The target is an RNA 2',3'-cyclic phosphodiesterase from Bacillota.

Target sequence: MSARMRLFWAVTFPEEVKQGLDLLREKWSPFLPGAKWVQRENFHLTVKFLGEVDVSLVSALGEAAAQDVPRVAPFDIELDGWGTFGRPPRVLWVGVGGDLAALEELWRAVEEAAARFGFVPEKKFAAHVTLARLRQPQGVEALRQRAEADLAQAGMPYRVTVGELHLMQSHLTRHGPNYASILRLHLGR

Starting binder: MDDLYSFDGDKVIIKTSEGEVELDYDDVEARLAVFFEVAEEEGIPASDREEVVDDFIEWLVAEAEKQ

Here is the predicted structure of the unmutated complex.
């Protein structure tokens, strides 16, 4: 077998936004014992998970996306709100608003490019920014009583200009995941 | 970077505190597919799958270290 890379397409954030998200960890972690928090440098919005990709395919994947992704003009999103995925709750997240039509256009361009290489198209896009994975979800109820005030006090909504899309490689170490951008596509170019 | 896992032919190499453990690639993929199915049934979207894989690999390492 050829070497493989674990890859996903993502929007990344400015440092001040990452810092704001990380401050929520400090405030909320006492309510969520055992949670695995996303490290500040790793906050992102996933557009498409690709999985383990043969290294020989990576250049072609990037070229395919480069045909359509730059046709999307830069746009603004907002990070605001919170919620969970899972029954019981397994993922704690911050919501994504703003120009959702443009975000969906970006997502569809990525899906169409990946489909040429046999990656299964997703039927829907659940845009979110993961804060933590939960082990003891009971504390989520305590968050319901305070979370909207905490988000407002943290200065949300956070406005983010989406001008780039990154192909991210994931490295899972003993100290958690480390994400590296291996390709950058510019919107509107 | 000192990744917890790598590939060697049809094997997945898991790095544990006590050394490397070889697992069959097809068995690992079958187990991961179950993790994805459970996640989907719980309402966790495909856009969160890079974290599901992280949980899966950490689980594999923990299981290997119990042996």
């Amino acid at each position: 077998m050829s070497a493989r890379m674990r890859l996903f397409w993502a929007v990344t954030f400015p440092e001040e936004v990452k810092q704001g998200l990380d401050l929520l960890r400090e405030k909320w972690s006492p309510f969520l014992p055992g949670a695995k928090w996303v490290q500040r440098e790793n906050f992102h919005l996933t557009v498409k998970f690709l999985g383990e990709v043969d290294v020989s395919l990576v250049s072609a994947l990037g070229e395919a996306a480069a045909q359509d992704v730059p046709r999307v003009a830069p746009f603004d999103i907002e990070l605001d709100g919170w919620g969970t995925f899972g029954r019981p709750p397994r993922v704690l997240w911050v919501g994504v608003g703003g120009d959702l039509a443009a975000l969906e256009e970006l997502w569809r361009a990525v899906e169409e490019a990946a489909a040429r290489f046999g990656f299964v198209p997703e039927k829907k896009f659940a845009a979110h920014v993961t804060l933590a994975r939960l082990r003891q979800p009971q504390g989520v109820e305590a968050l319901r009583q305070r979370a909207e005030a905490d988000l407002a006090q943290a200065g949300m909504p956070y406005r983010v200009t989406v001008g780039e899309l990154h192909l991210m490689q994931s490295h899972l170490t003993r100290h958690g995941p480390n994400y590296a951008s291996i390709l950058r596509l510019h919107l509107g170019r | 970077m000192d990744d917890l896992y790598s590939f060697d032919g049809d094997k997945v190499i898991i790095k544990t505190s006590e050394g490397e453990v070889e697992l069959d690639y097809d068995d690992v993929e079958a187990r991961l597919a179950v993790f994805f199915e459970v996640a989907e049934e719980e309402g966790i979207p495909a856009s969160d799958r890079e974290e599901v894989v992280d949980d899966f690999i950490e689980w594999l390492v923990a299981e290997a270290e119990k042996q």

All structures here, and all verdicts on whether binding rises, falls or holds, are computed rather than measured.

## Glutamates in two loops

Does binding survive L4E and S47E intact? No, it is predicted to weaken sharply.

In the parent sequence, the best design so far, binder L4 rests against target L172, T173 and R174, while binder S47 hydrogen-bonds to the backbone of target A126. The variant cannot be placed reliably on the target. Either site might dislike a charged side chain, but their effects cannot be separated. Both replacements are dropped.

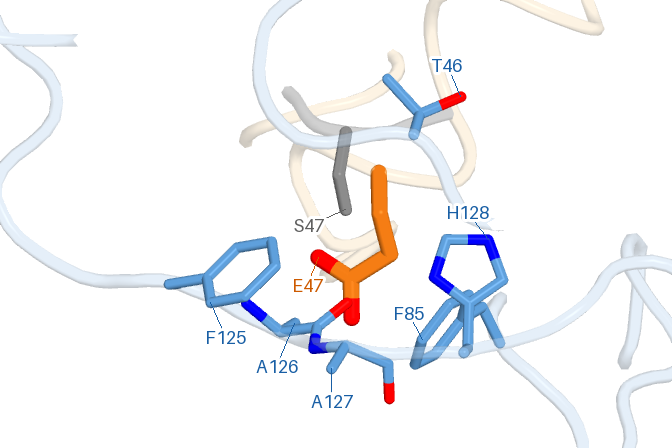
S47E overlaid on the parent's pose near target F125, A126 and H128, with the old side chain gray, the new one orange and target residues blue. Each close-up shows one of several predicted models, with close polar atoms joined by dashes; some don't hold up in repeat predictions, and the text doesn't count them.

## Positions 1 and 53

Is the variant with M1E and V53I a stronger binder, a weaker one, or unchanged? It is predicted to be about the same.

Binder E1 reaches target T173, where methionine had no stable partner. In the binder's second helix, isoleucine keeps valine's packing against target R6 and F49. Elsewhere, binder S47 loses its hydrogen bond to target A126 as other contacts form. Neither replacement is kept.

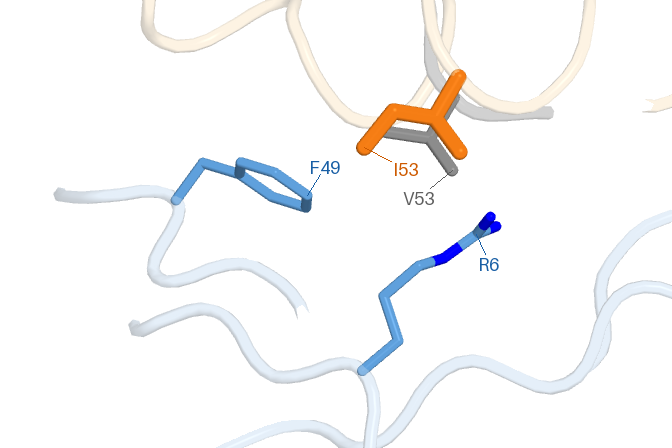
V53I beside target R6 and F49.

## Loop positions 17 and 45

Do S17Q and P45F strengthen or weaken the complex? They weaken the modelled complex greatly.

Binder Q17 only grazes target R174. Binder F45 keeps proline's contacts with target F85 and A126 and adds K124, but binder S47 loses its hydrogen bond. Proline's rigid ring may help shape this loop, though the pair leaves that unproven. The parent sequence stands.

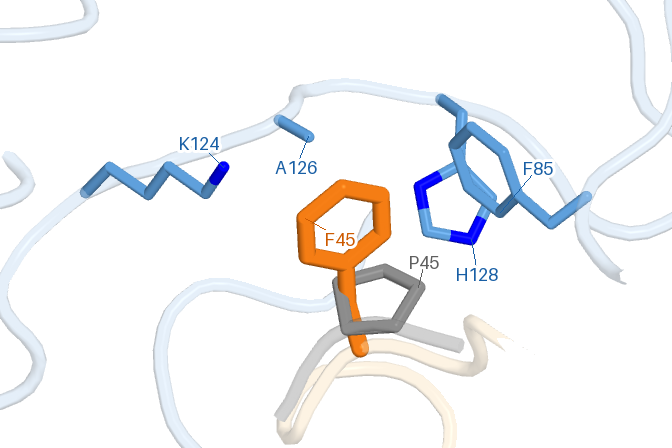
P45F among target F85, K124 and A126.

## Tyrosine at 54

Does binding survive D54Y intact? Yes, predicted binding is essentially unchanged.

Binder D54, in the second helix, forms a salt bridge with target R6 and touches L172. Tyrosine gives up the bridge and lies against target L172 and P177, so added packing may offset the lost charge pair. The aspartate stays.

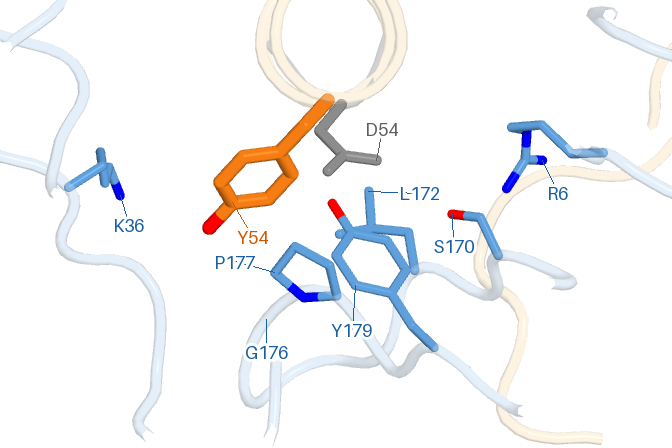
D54Y near target R6, L172 and P177.

## Arginine at 50

Where does E50R belong: stronger binder, weaker binder, or no change? It is a much weaker binder in the prediction.

From the second helix, binder E50 reaches among target F8, T46 and F49 and hydrogen-bonds to H44 and T46. With arginine, no dependable binding arrangement emerges. This pocket probably suits a carboxylate that accepts hydrogen bonds better than a longer, positive donor. E50 is retained.

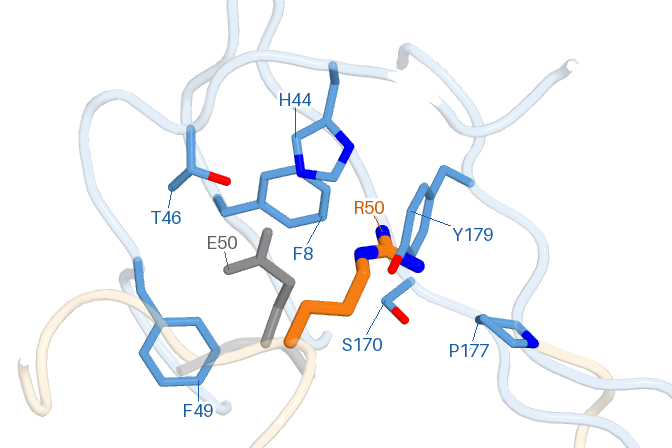
E50R overlaid on the parent's pose among target F8, H44, T46 and F49.

## Lysine at 47

Does S47K strengthen or weaken the complex? It weakens predicted binding severely.

The binder's lysine leans on target F125 and A126 without making serine's hydrogen bond. Binder D48 also leaves target V91, and binder R49 loses its salt bridge to target E122. Yet the M1E and V53I variant tolerates those same losses, so lysine's bulk or charge may be the greater problem. Serine stays.

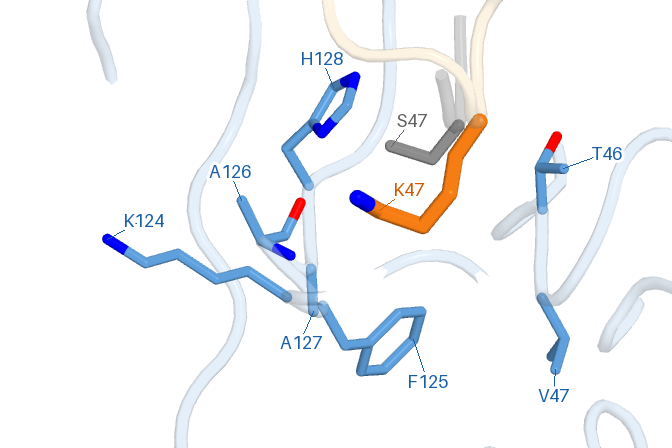
S47K beside target F125, A126 and H128.

## Positions 42 and 45

Does binding come through E42S and P45L intact? No, it is expected to fall steeply.

Binder E42, in the first helix, makes backbone hydrogen bonds with target G86 and R87 and a salt bridge with R90. Serine keeps the R87 bond and hydrogen-bonds to R90. In the following loop, binder L45 holds target F85 but loses A126, and neighboring contacts shift. Removing proline may again unsettle the loop, but either replacement could be responsible. Both are discarded.

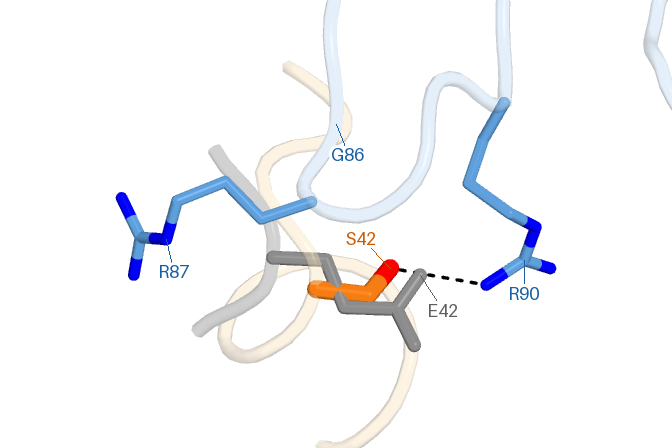
E42S next to target G86, R87 and R90.

## Leucine at 3

Does D3L make a stronger binder, a weaker one, or no difference? It makes no real difference to computed binding.

In the binder's opening loop, D3 touches and hydrogen-bonds to target H171. Leucine keeps only the packing, while binder D2 gains a backbone hydrogen bond with target R174. The aspartate's bond appears dispensable, but the parent sequence stays as it is.

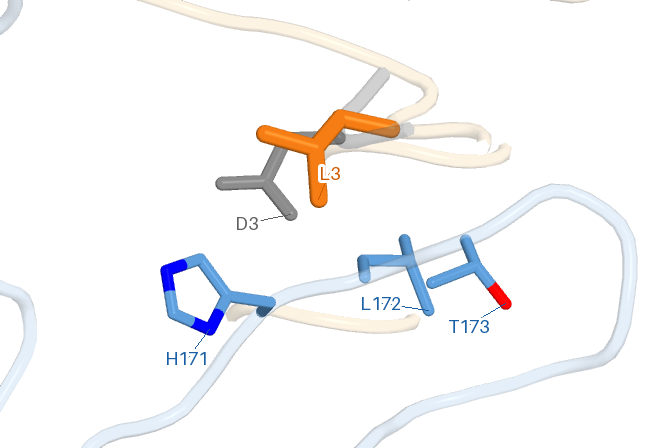
D3L alongside target H171, L172 and T173.

## Proline at 42

Does E42P strengthen or weaken the complex? It weakens it drastically in the model.

The variant has no trustworthy placement on the target. Proline lacks an amide hydrogen and tends to disrupt helices, so it plausibly spoils the backbone geometry through which binder E42 meets target G86 and R87. It is not adopted.

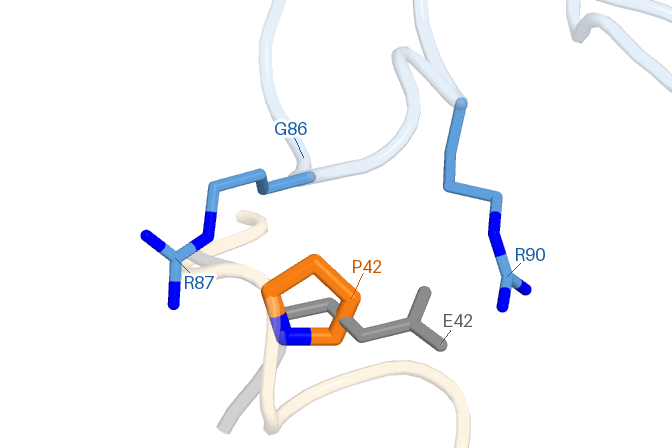
E42P with target G86, R87 and R90.

## Positions 7 and 47

Does binding survive F7K and S47Y intact? No, the predicted loss is large.

On the binder's first strand, lysine touches target R4 and E52 as phenylalanine did. Binder Y47 still hydrogen-bonds to target A126 and now presses on H128, but binder I44, P45 and D48 each lose some packing. A bulky ring may crowd the loop, although a lysine near the positive target R4 could also contribute. Neither is kept.

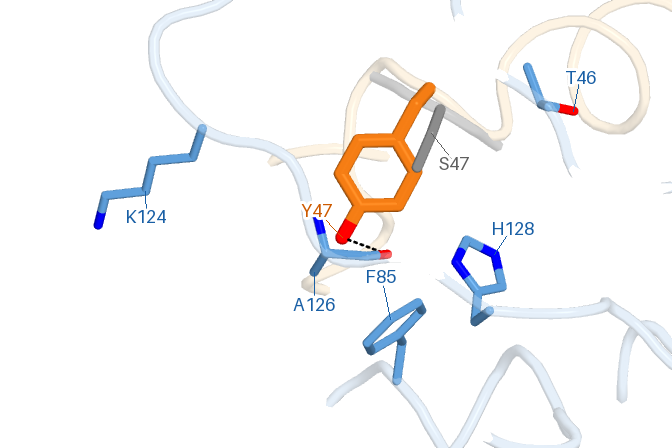
S47Y near target F85, A126 and H128.

## A replacement in each helix

Which bin fits E42R with D55S: stronger, weaker, or unchanged? Weaker, according to the prediction.

Binder R42 keeps the backbone bond to target R87 but puts a positive charge beside R90. Binder S55 loses aspartate's salt bridge with target R133 and hardly reaches it. Both changes look electrostatically unfavorable on this arginine-rich surface, and both are dropped.

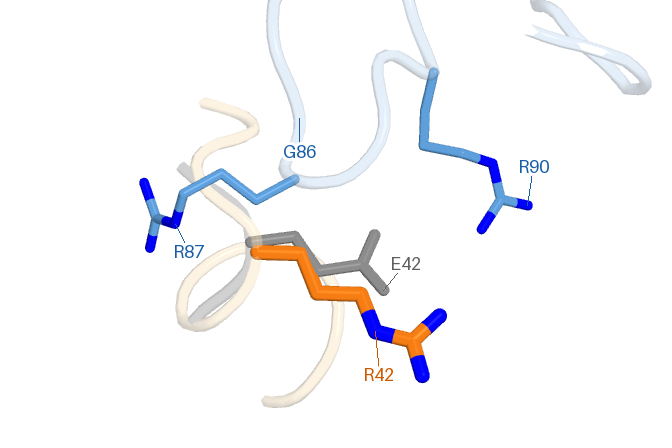
E42R beside target G86, R87 and R90.

## Aspartate at 51

Does E51D strengthen or weaken the complex? It strengthens the modelled complex.

This second-helix side chain becomes one carbon shorter, keeps its negative charge and still lies against target R133. Farther away, binder Y25 gains packing against target R4. A less flexible acid may sit more easily by the arginine, but the contacts offer no clear explanation. E51D joins the parent sequence.

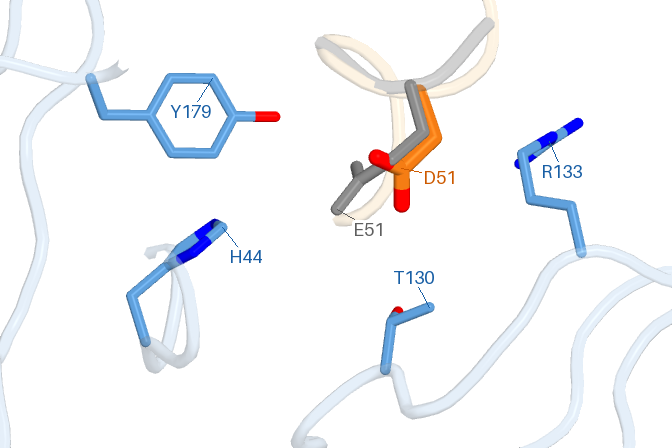
E51D near target H44, T130 and R133.

## Phenylalanine at 25

Does binding survive Y25F intact? Yes, it is predicted to hold steady.

In the binder's first helix, either ring rests on target R4, suggesting that tyrosine's hydroxyl adds little in this parent sequence. Y25 remains.

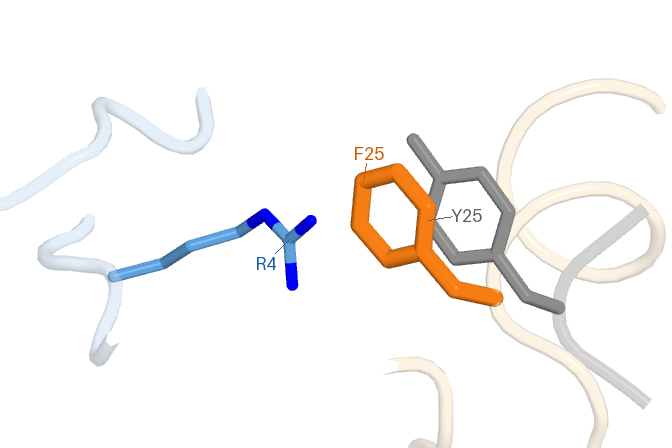
Y25F against target R4.

## Tyrosine at 54, alongside D51

On the updated parent sequence, is D54Y stronger, weaker, or no different? Computed binding is again about the same.

Here binder D54 touches target L172 but already lacks the salt bridge to R6. Tyrosine extends the packing to target P177 with no evident benefit, and is left behind.

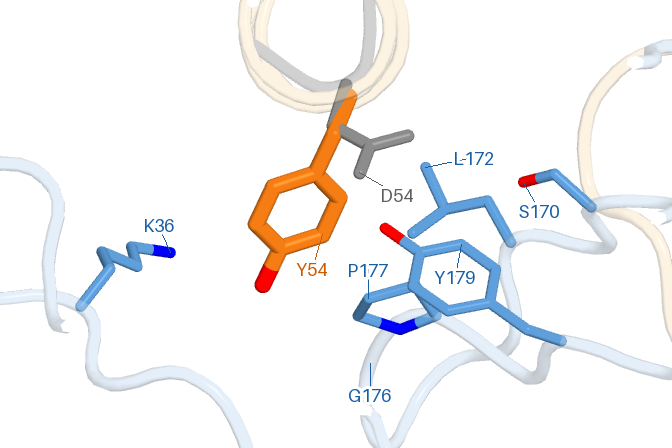
D54Y among target L172, P177 and Y179.

## Positions 49 and 54

Do R49Y and D54P strengthen or weaken the complex? They are predicted to weaken it greatly.

Binder Y49 stays against target F49 but forfeits arginine's salt bridge with E122. Binder P54 still touches target L172. Since position 54 tolerates tyrosine, proline's strain on the helix is a likelier problem there than the lost charge, though R49Y may share the blame. Neither goes forward.

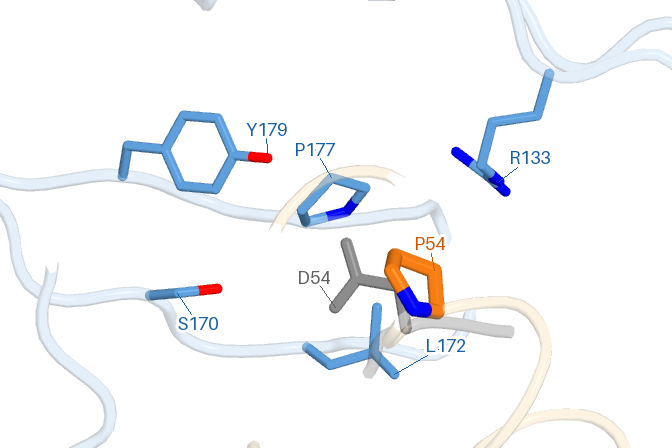
D54P near target L172, P177 and Y179.

## Swapping neighboring charges

Does binding withstand R49E and E50R? No, it drops sharply in the model.

Binder E49 now faces a like charge in target E122, formerly its salt-bridge partner. Binder R50 hydrogen-bonds to target H44 and T46, as glutamate did, and also to Y179. Plausible contacts can mislead, however: E50R alone is already very costly in the earlier prediction. The parent sequence stands.

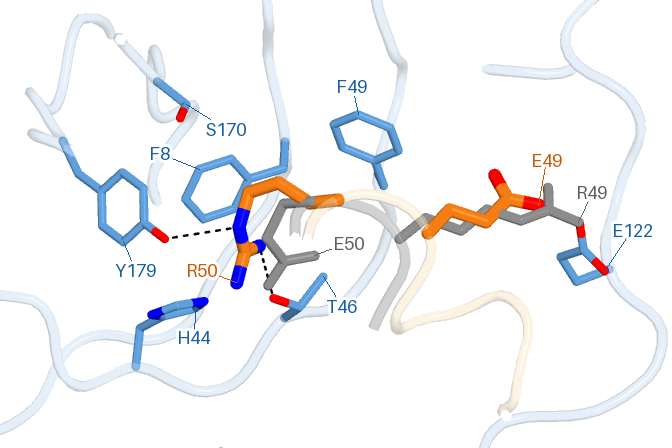
R49E and E50R with target H44, T46, F49, E122 and Y179.

## Positions 4 and 58

How do L4A and E58R sort: stronger binder, weaker binder, or no change? They give a far weaker predicted binder.

No reliable pose emerges, so any explanation rests on the parent's contacts. Alanine would remove much of binder L4's packing along target L172 to R174, while arginine would undo the salt bridge from binder E58, in the second helix, to target K36. Both are rejected.

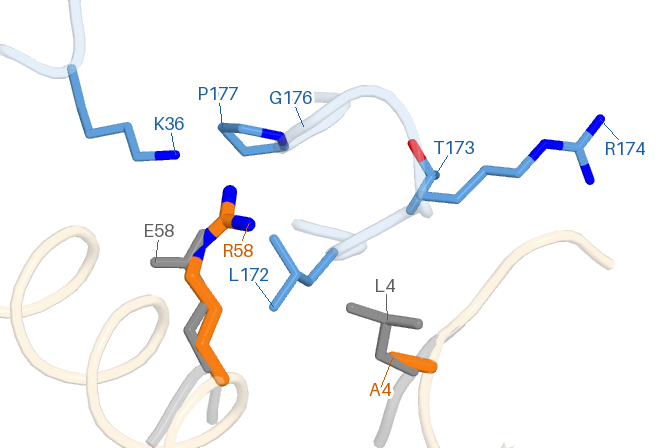
L4A and E58R with target K36, L172, T173 and R174.

## Positions 3 and 42

Do D3L and E42N strengthen or weaken the complex? Together they strengthen predicted binding.

Binder L3 packs against target H171 without aspartate's hydrogen bond. Binder N42 keeps the backbone bond to target R87 and gives up the salt bridge with R90, which is evidently not essential. Meanwhile, binder Y5 gains hydrogen bonds to target R6 and E52. D3L is neutral on an earlier parent sequence and E42N is never tried alone, so the credit goes to the pair. Both are kept.

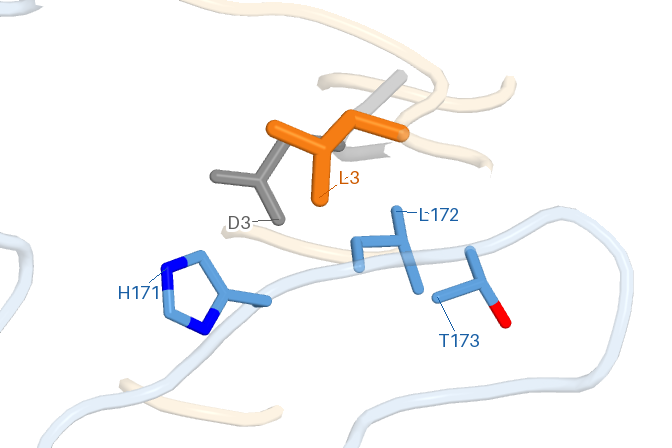
D3L beside target H171, L172 and T173.

## What this target wants

The best design carries D3L, E42N and E51D, and is predicted to bind far better than the start, with a confidently modelled interface.

Final binder: MDLLYSFDGDKVIIKTSEGEVELDYDDVEARLAVFFEVAEENGIPASDREDVVDDFIEWLVAEAEKQ

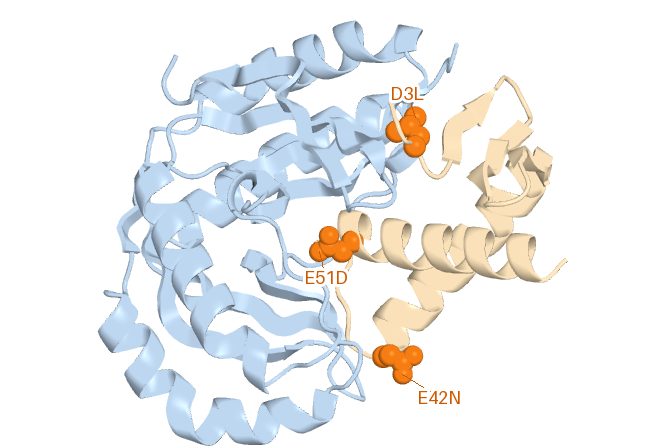
The final complex, with the target pale blue, the binder pale orange and the side chains changed by D3L, E42N and E51D as orange spheres.

The predictions favor an acidic second helix. The clearest case is binder E50, which hydrogen-bonds to target H44 and T46 beside F8 and F49. Aspartate is preferred to glutamate at binder position 51, against target R133. In the final model, binder D55 pairs with target R90 and R133, binder E58 with target K36 and R135, and binder R49 with target E122, although none of these three is tested alone.

Ahead of that helix, the predictions favor a small serine at binder position 47 and a residue at 42 that preserves the backbone bond to target R87. Paired replacements suggest, less firmly, keeping binder P45 against target F85 and A126, and binder L4 along target L172 to R174. Binder positions 3, 25, 53 and 54 allow some latitude.

The changes to avoid, by these predictions, are positive charge at binder position 50 or facing the target's basic residues, larger side chains at 47, and proline in the interface helices.